# Engineering a nanobody against LYR motif-containing protein 9

The target was LYR motif-containing protein 9 from Oomycota.

Target sequence: MESLRRESIALYRKIFRETRRLKPHERDYYRLFARGGFIGHSDEIDPARIKEIHERVLQDMEWILKKYTGKGLSSQ

Starting nanobody (VHH), numbered sequentially along the chain: QVQLQESGGGLVQPGGSLRLSCAASGFTFSDYDMYWVRQAPEKGLEWVSTIYSKKGLKYYKDSVKGRFTVSRDNAKNTLYLQMNSLKPEDAAQYYCAKDDSPSFFPIIEHLSRGQGTQVTVSS

The predicted pose of the binder on its target:
């Protein structure tokens, strides 16, 4: 439970770091949804569901970054 | 199989109002975040609004904030968009959309959409 919450916070921070690579309007758009998604799913307690959300968010970030910058997520 | 059917579009004057509806079937509606997107002639798809499945969070494109209200009725499997103070720039085909799995982002290319409903704003 605690480790998944730490992972969620780390994912949120990673989104904010990676979106620096986007143009300002794109950055603001995707950061808006990162905040909304984090808040909207913050009461999720099922570990399998939380992991599914994290995996999908990473897949989406990979796609977004490839689309707008030509390269996916950074290696960290 | 997922089905989304939009309705409620039409012709209105600037400043007018319309209420769009989206009938959903083939999935557990209450588990999914829902989206409105639109496409004006010769333009790409544009995000309009999101309503989250939990906590009732609602987000809007800046240009429609204060004029549009998204809502849902989980008992009726229906998504709504109340559009007030309509402007010519709001004219578009409006689509109800859903992601296939839980996510944070409305990536239009990944959303399941209905056929759309046309909103026309003219003097």
């Amino acid at each position: 439970m605690e480790s998944l919450r730490r992972e969620s916070i780390a994912l949120y921070r990673k989104i904010f770091r990676e979106t620096r690579r986007l143009k300002p309007h794109e950055r603001d758009y995707y950061r808006l949804f990162a905040r909304g998604g984090f808040i909207g799913h913050s009461d999720e307690i099922d570990p399998a569901r939380i992991k599914e959300i994290h995996e999908r968010v990473l897949q989406d970030m990979e796609w977004i970054l490839k689309k707008y910058t030509g390269k996916g997520l950074s290696s960290q | 199989q997922v089905q989304l059917q939009e309705s409620g579009g039409g012709l209105v004057q600037p400043g007018g109002s319309l209420r769009l509806s989206c009938a959903a079937s083939g999935f557990t509606f209450s588990d999914y975040d829902m989206y409105w997107v639109r496409q004006a002639p010769e333009k790409g798809l544009e995000w309009v609004s999101t309503i989250y499945s939990k906590k009732g969070l609602k987000y809007y494109k800046d240009s429609v904030k204060g004029r549009f209200t998204v809502s849902r009725d989980n008992a009726k499997n229906t998504l709504y968009l109340q559009m007030n103070s309509l402007k010519p720039e709001d004219a578009a085909q409006y689509y109800c959309a859903k992601d296939d799995s839980p996510s944070f982002f409305p990536i239009i290319e990944h959303l399941s959409r209905g056929q759309g409903t046309q909103v026309t704003v003219s003097s």

All structures and effects on binding were predicted by computer rather than measured.

## The CDR3 loop and its neighbours

With Y52S/P102Y in place, the binder was predicted to bind more loosely than the reference, meaning the best design so far, here the starting nanobody. Binder Y52, in CDR2, had rested on target G36 and G37, while P102, in CDR3, had lain against target E52 and I53. The variant gave no reliable bound structure, and the effects of its mutations could not be separated.

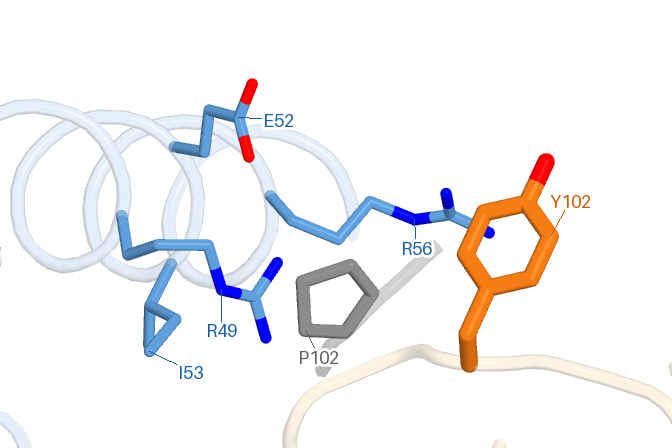
P102Y beside target R49, E52, I53 and R56, with the old side chain in gray, the new one in orange and target residues in blue. Here and below, any dashes link polar atoms that lie close in one sampled model; some don't hold up in repeat predictions, and the text doesn't count them.

S103W, in CDR3, was predicted to be detrimental relative to the reference. The serine had leaned on target R56 and hydrogen-bonded to target D60. Tryptophan is far bulkier and lacks the hydroxyl, so it may have fitted this polar site poorly, although the complex was too uncertain to show how.

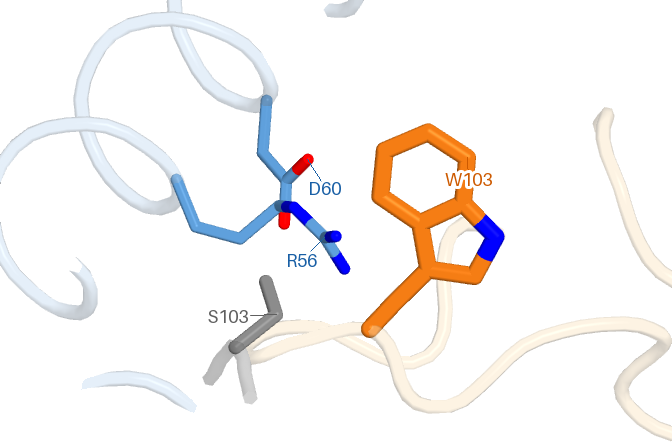
S103W beside target R56 and D60.

The binder bearing I107L was expected to hold the target about as well as the reference. Both side chains at this CDR3 position contacted target D60, W63 and I64, and small gains and losses occurred elsewhere. The site apparently accepted either branching pattern in an aliphatic residue of this size. Isoleucine was retained.

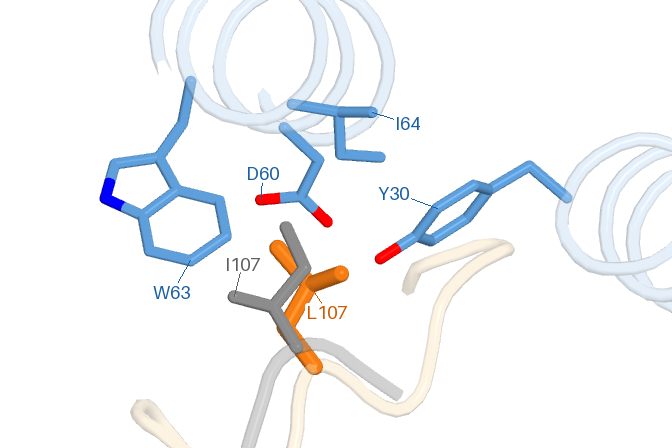
I107L among target Y30, D60, W63 and I64.

Once D33H was introduced, predicted binding stayed much as before. This CDR1 position only grazed target H41, whether it held aspartate or histidine, which may explain why removing the negative charge mattered so little. The reference was unchanged.

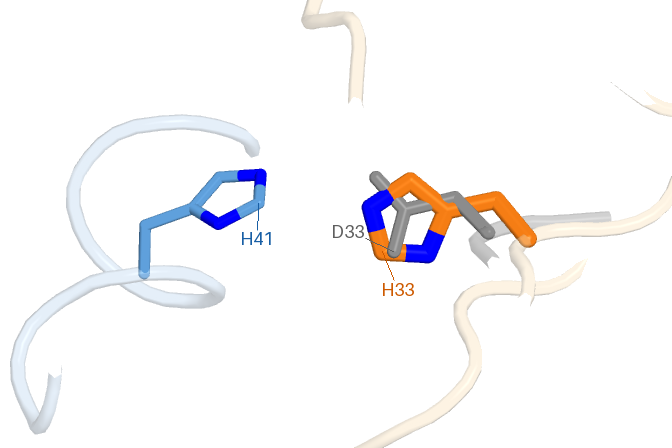
D33H next to target H41.

## The aromatic residues of CDR2 and CDR3

Y52Q was predicted to impair binding relative to the reference. The tyrosine had covered target G36 and G37 and hydrogen-bonded to the backbone of the latter. Glycines leave a helix surface open to a flat ring, and flexible glutamine probably covered it less well. No dependable model of the complex emerged.

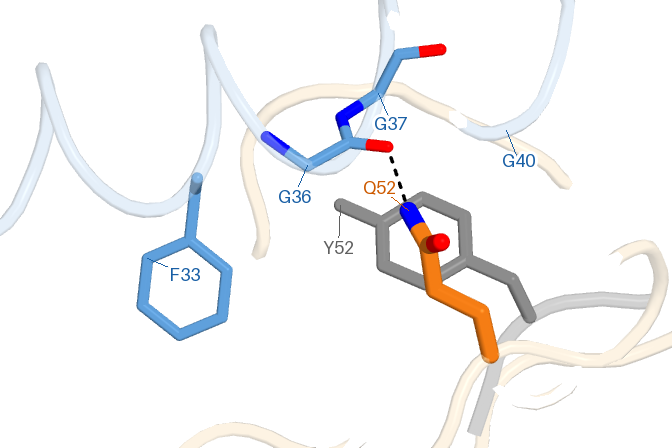
Y52Q near target F33, G36, G37 and G40.

The binder bearing Y52N was also predicted to stick less well than the reference, and its placement was uncertain. Asparagine can form hydrogen bonds, but it presumably lacked the reach and broad face that tyrosine had presented to the target glycines.

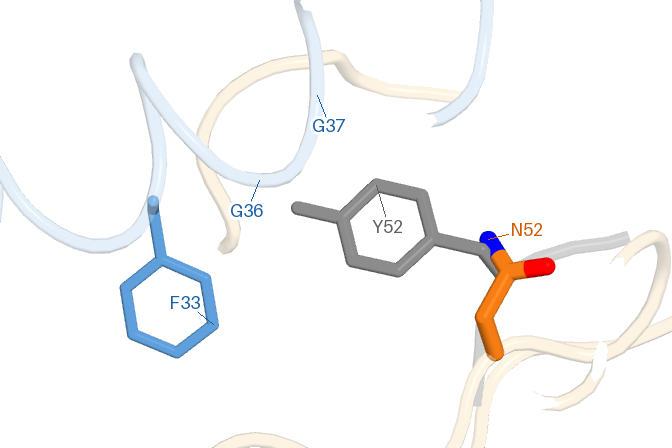
Y52N near target F33, G36 and G37.

With S101R/F105Y in CDR3, modelled binding weakened. Binder S101 had hydrogen-bonded to target R56, and F105 had nestled among target I15, Y30, F33, A34, D60, M61 and I64. Placing one arginine beside another could have caused repulsion, and burying a hydroxyl in a largely nonpolar pocket could have been costly. Without a trustworthy structure or the single mutants, neither explanation could be confirmed.

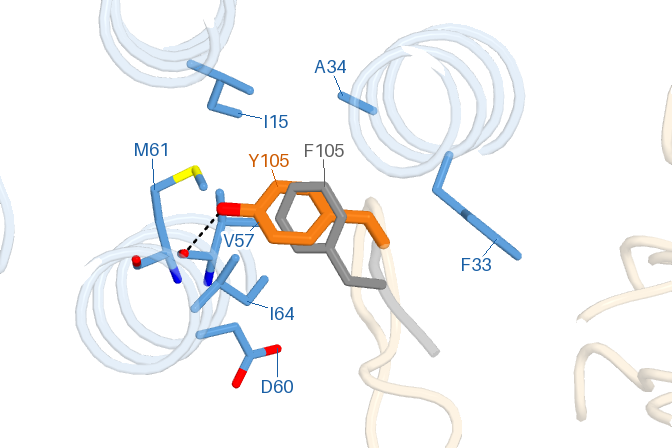
F105Y among target I15, F33, A34, V57, D60, M61 and I64.

F104N was expected to harm binding relative to the reference. This CDR3 phenylalanine had occupied a pocket lined by target I15, G37, F38, H41, I53 and V57. The variant could not be positioned with confidence, but a small polar amide was probably a poor substitute in such hydrophobic surroundings.

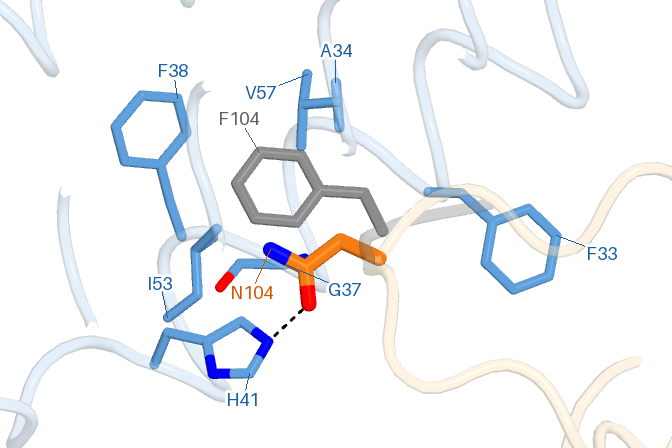
F104N among target F33, A34, G37, F38, H41, I53 and V57.

The binder bearing Y52S alone was predicted to hold the target less well than the reference, again without a reliable bound structure. Serine thus joined glutamine and asparagine in suggesting that a polar group could not replace the ring lying over target G36 and G37. The starting design remained the reference.

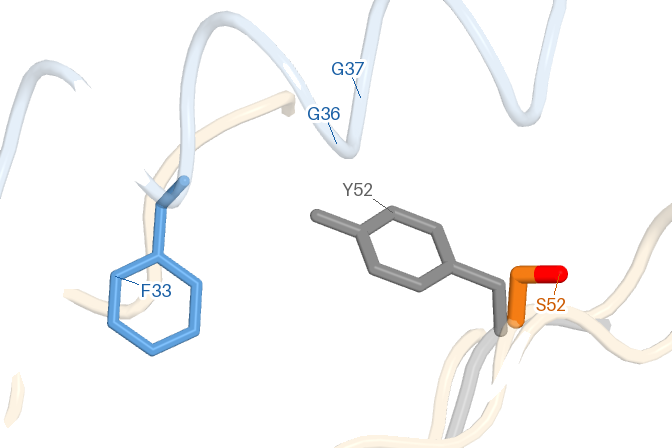
Y52S near target F33, G36 and G37.

## Positions facing target G36 and R56

Once Y52Q/D99L was introduced, the binder was predicted to bind about as before. Binder Q52 hydrogen-bonded to the backbone of target G36, in place of the tyrosine's contacts. In CDR3, D99 had formed a salt bridge with target R56 while lying close to the like charge of target D60, whereas L99 made no lasting contact. Since Y52Q alone had been unfavorable, D99L appeared to compensate. The pair was not kept.

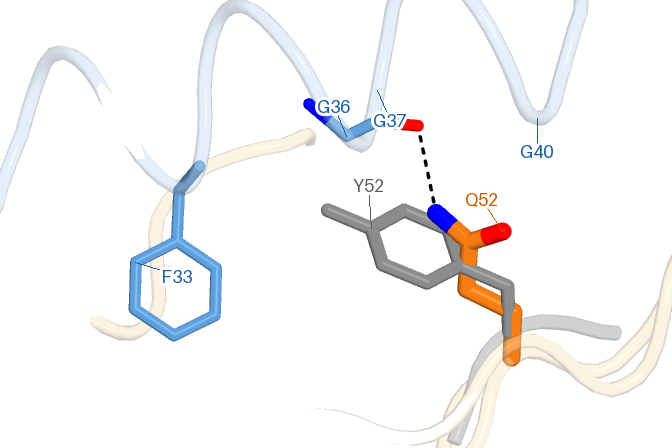
Y52Q beside target F33, G36, G37 and G40.

D99L alone was predicted to be strongly beneficial relative to the reference. The leucine only brushed target R56, so direct packing was an unlikely cause. However, the mutation removed a negative charge near target D60, and binder D100 took over the salt bridge to target R56. The binder plausibly shed a repulsion while keeping the attraction, although its K54 lost a salt bridge to target E44. This variant became the reference.

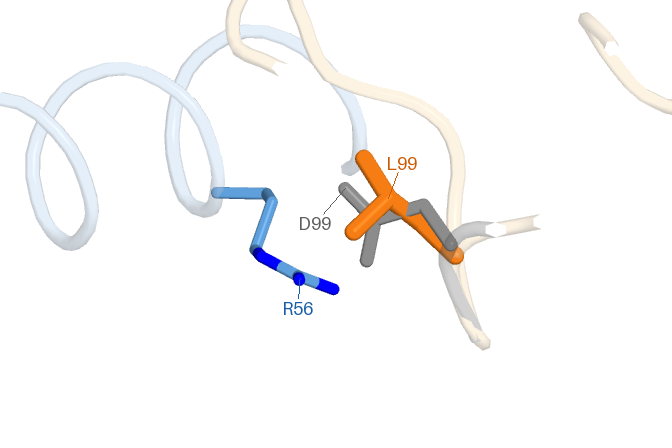
D99L next to target R56.

## The nonpolar residues of CDR3

The binder bearing F105L/P106A was predicted to stick less well than the new reference. L105 still reached target I15, A34, D60 and M61, but lost the ring's contacts with target Y30, F33 and I64. A106 touched target F33, as proline had, and the salt bridge from binder D100 disappeared. An underfilled pocket was a possible cause, though F105L was never examined alone.

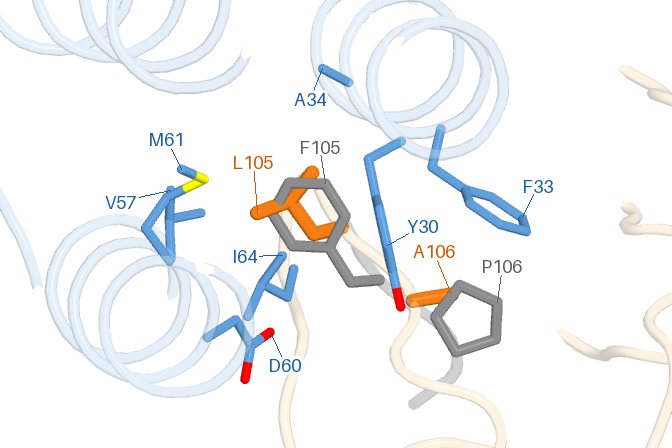
F105L/P106A among target Y30, F33, A34, V57, D60, M61 and I64.

With only P106A added to the reference, computed binding was again weaker. Alanine preserved the contact with target F33, and binder F104 gained one with target I53, so the contacts did not explain the decline. Proline restricts backbone motion and may have helped to shape the loop.

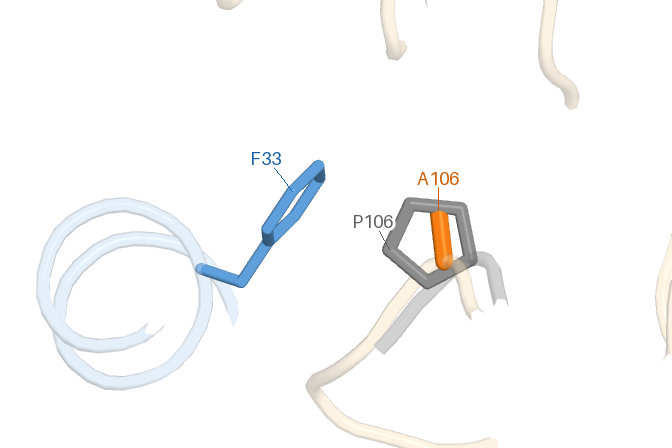
P106A next to target F33.

P102Y was predicted to be highly detrimental relative to the reference. Where proline had touched target I53, tyrosine spread across target R49, E52, I53 and R56 and hydrogen-bonded to R49 and E52. Meanwhile, binder Y52 lost its packing and hydrogen bond with target G37, and binder D33 lost a hydrogen bond to target H41. The larger residue seemed to gain local contacts at the expense of the fit of the other loops.

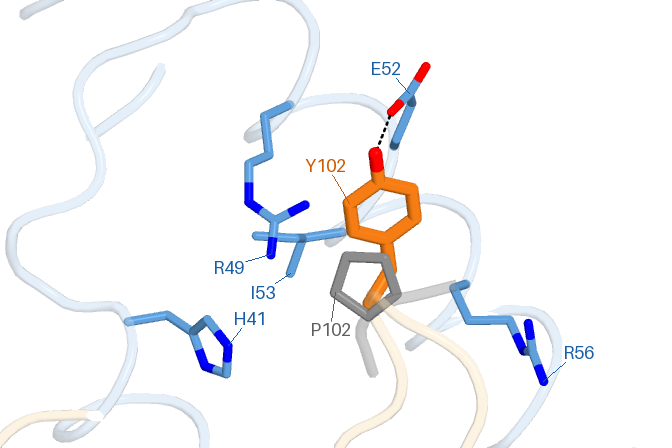
P102Y among target H41, R49, E52, I53 and R56.

The binder bearing F104V was expected to hold the target far less well than the reference. Valine retained contact with target G37 and V57 but no longer reached target I15, A34, F38 or H41, and binder D100 lost its salt bridge. Hydrophobicity alone was apparently insufficient, as the side chain also had to fill the pocket.

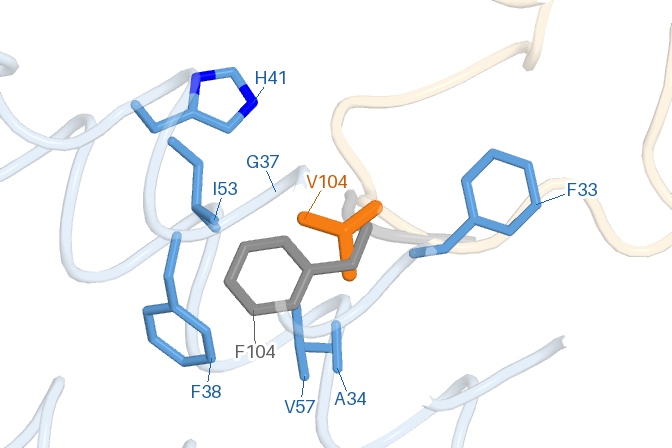
F104V among target F33, A34, G37, F38, H41, I53 and V57.

Once F104W/P106A was introduced, the binder was predicted to bind more tightly. Tryptophan gave up contact with target H41 but kept the rest of the pocket, extended to target L11 and Y12, and hydrogen-bonded to the backbone of target G37. A106 remained against target F33. Because P106A alone had been unfavorable in the same background, the gain probably came from the larger ring, although alanine might have helped to accommodate it. Both mutations joined D99L in the reference.

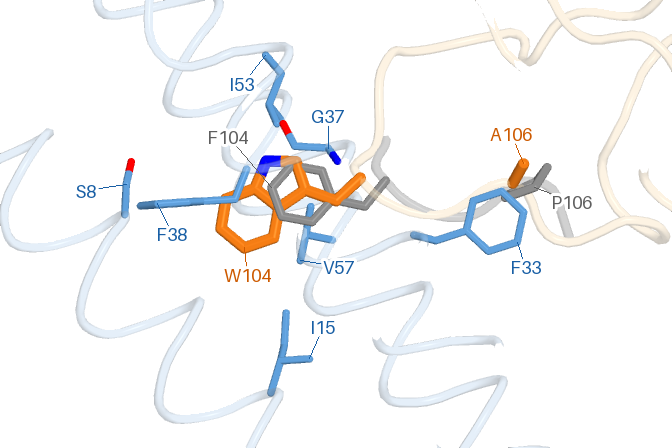
F104W/P106A among target S8, I15, F33, G37, F38, I53 and V57.

I107W was predicted to be severely detrimental relative to this reference. Tryptophan stayed against target W63 and I64, left target D60 and reached target Y30 and K67. Binder E109 lost its packing against target W63, and binder Y52 lost a hydrogen bond to the backbone of target G36. Given that leucine had been tolerated here, excess bulk was the likely problem.

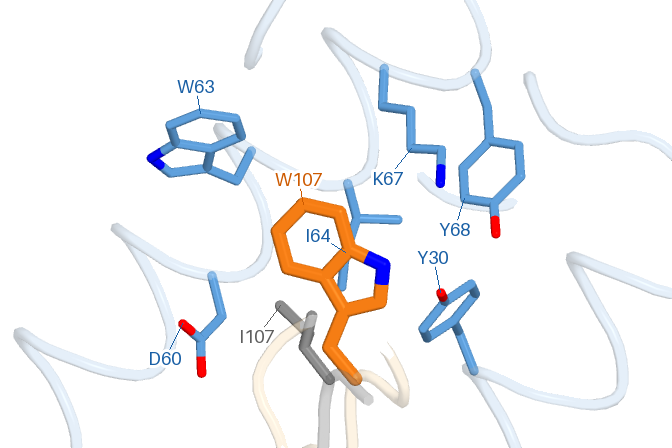
I107W among target Y30, D60, W63, I64, K67 and Y68.

## Positions facing target I39 and D60

The binder bearing L57N was predicted to stick better than the reference. This CDR2 position exchanged a nonpolar contact with target I39 for a hydrogen bond to the backbone of target G36, which binder Y52 ceased to make. A short amide may have suited the accessible backbone better than leucine did. L57N was carried forward into the reference.

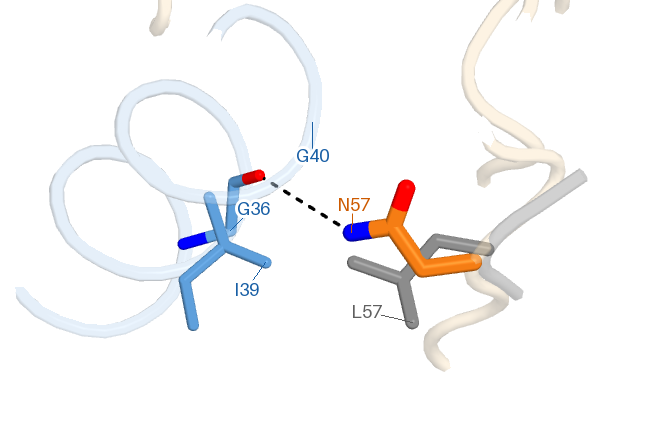
L57N beside target G36, I39 and G40.

With S103Y in place, predicted binding became far weaker, and the mutation was discarded. No reliable complex showed what replaced the serine's contact with target R56 and its hydrogen bond to target D60. Tyrosine has a hydroxyl too, but carries it much farther from the backbone. Together with S103W, this result suggested that the site had little room for a ring.

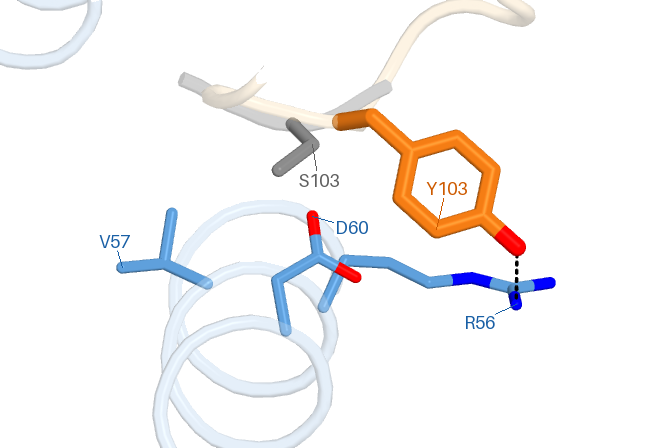
S103Y beside target R56, V57 and D60.

## The interface as a whole

The best design was L57N/D99L/F104W/P106A. It was predicted to bind far better than the starting nanobody, and its interface was modelled with confidence.

Final sequence: QVQLQESGGGLVQPGGSLRLSCAASGFTFSDYDMYWVRQAPEKGLEWVSTIYSKKGNKYYKDSVKGRFTVSRDNAKNTLYLQMNSLKPEDAAQYYCAKLDSPSWFAIIEHLSRGQGTQVTVSS

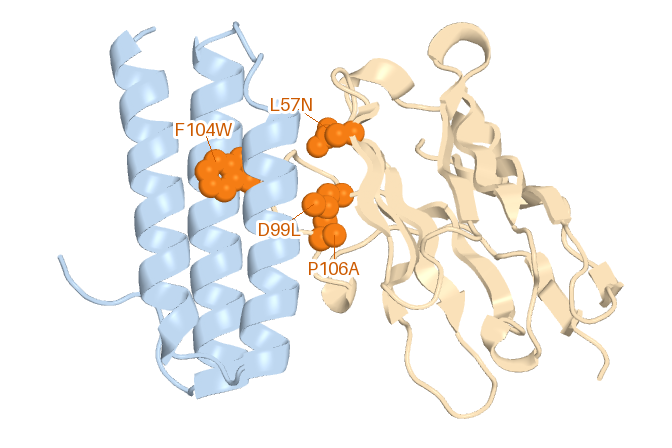
The final complex, with the target in pale blue, the binder in pale orange and side chains that differ from the start as orange spheres.

The predictions favored a binder that anchored CDR3 in the hydrophobic surface between the target's helices. Binder position 104 called for a large aromatic residue, preferably tryptophan, whose packing persisted in the final model although its hydrogen bond did not. Phenylalanine was the best-supported choice at 105, and isoleucine or leucine suited 107. Alanine at 106 was supported only alongside W104.

Around this core, the predictions favored compact binder residues at 102 and 103, with serine placed to bond to target D60, and uncharged leucine at 99 near that same acid. Binder E109 and H110, never varied, lay against target W63, with E109 also pairing with target K67. In CDR2, tyrosine at 52 and asparagine at 57 complemented the open backbone at target G36 and G37.

The choices to avoid, according to the models, were smaller polar residues at binder position 52, aspartate at 99, small side chains at 104, and bulky aromatics at 102, 103 or 107. Added bulk was favored only at 104, where the target appeared to have a pocket deep enough to receive it.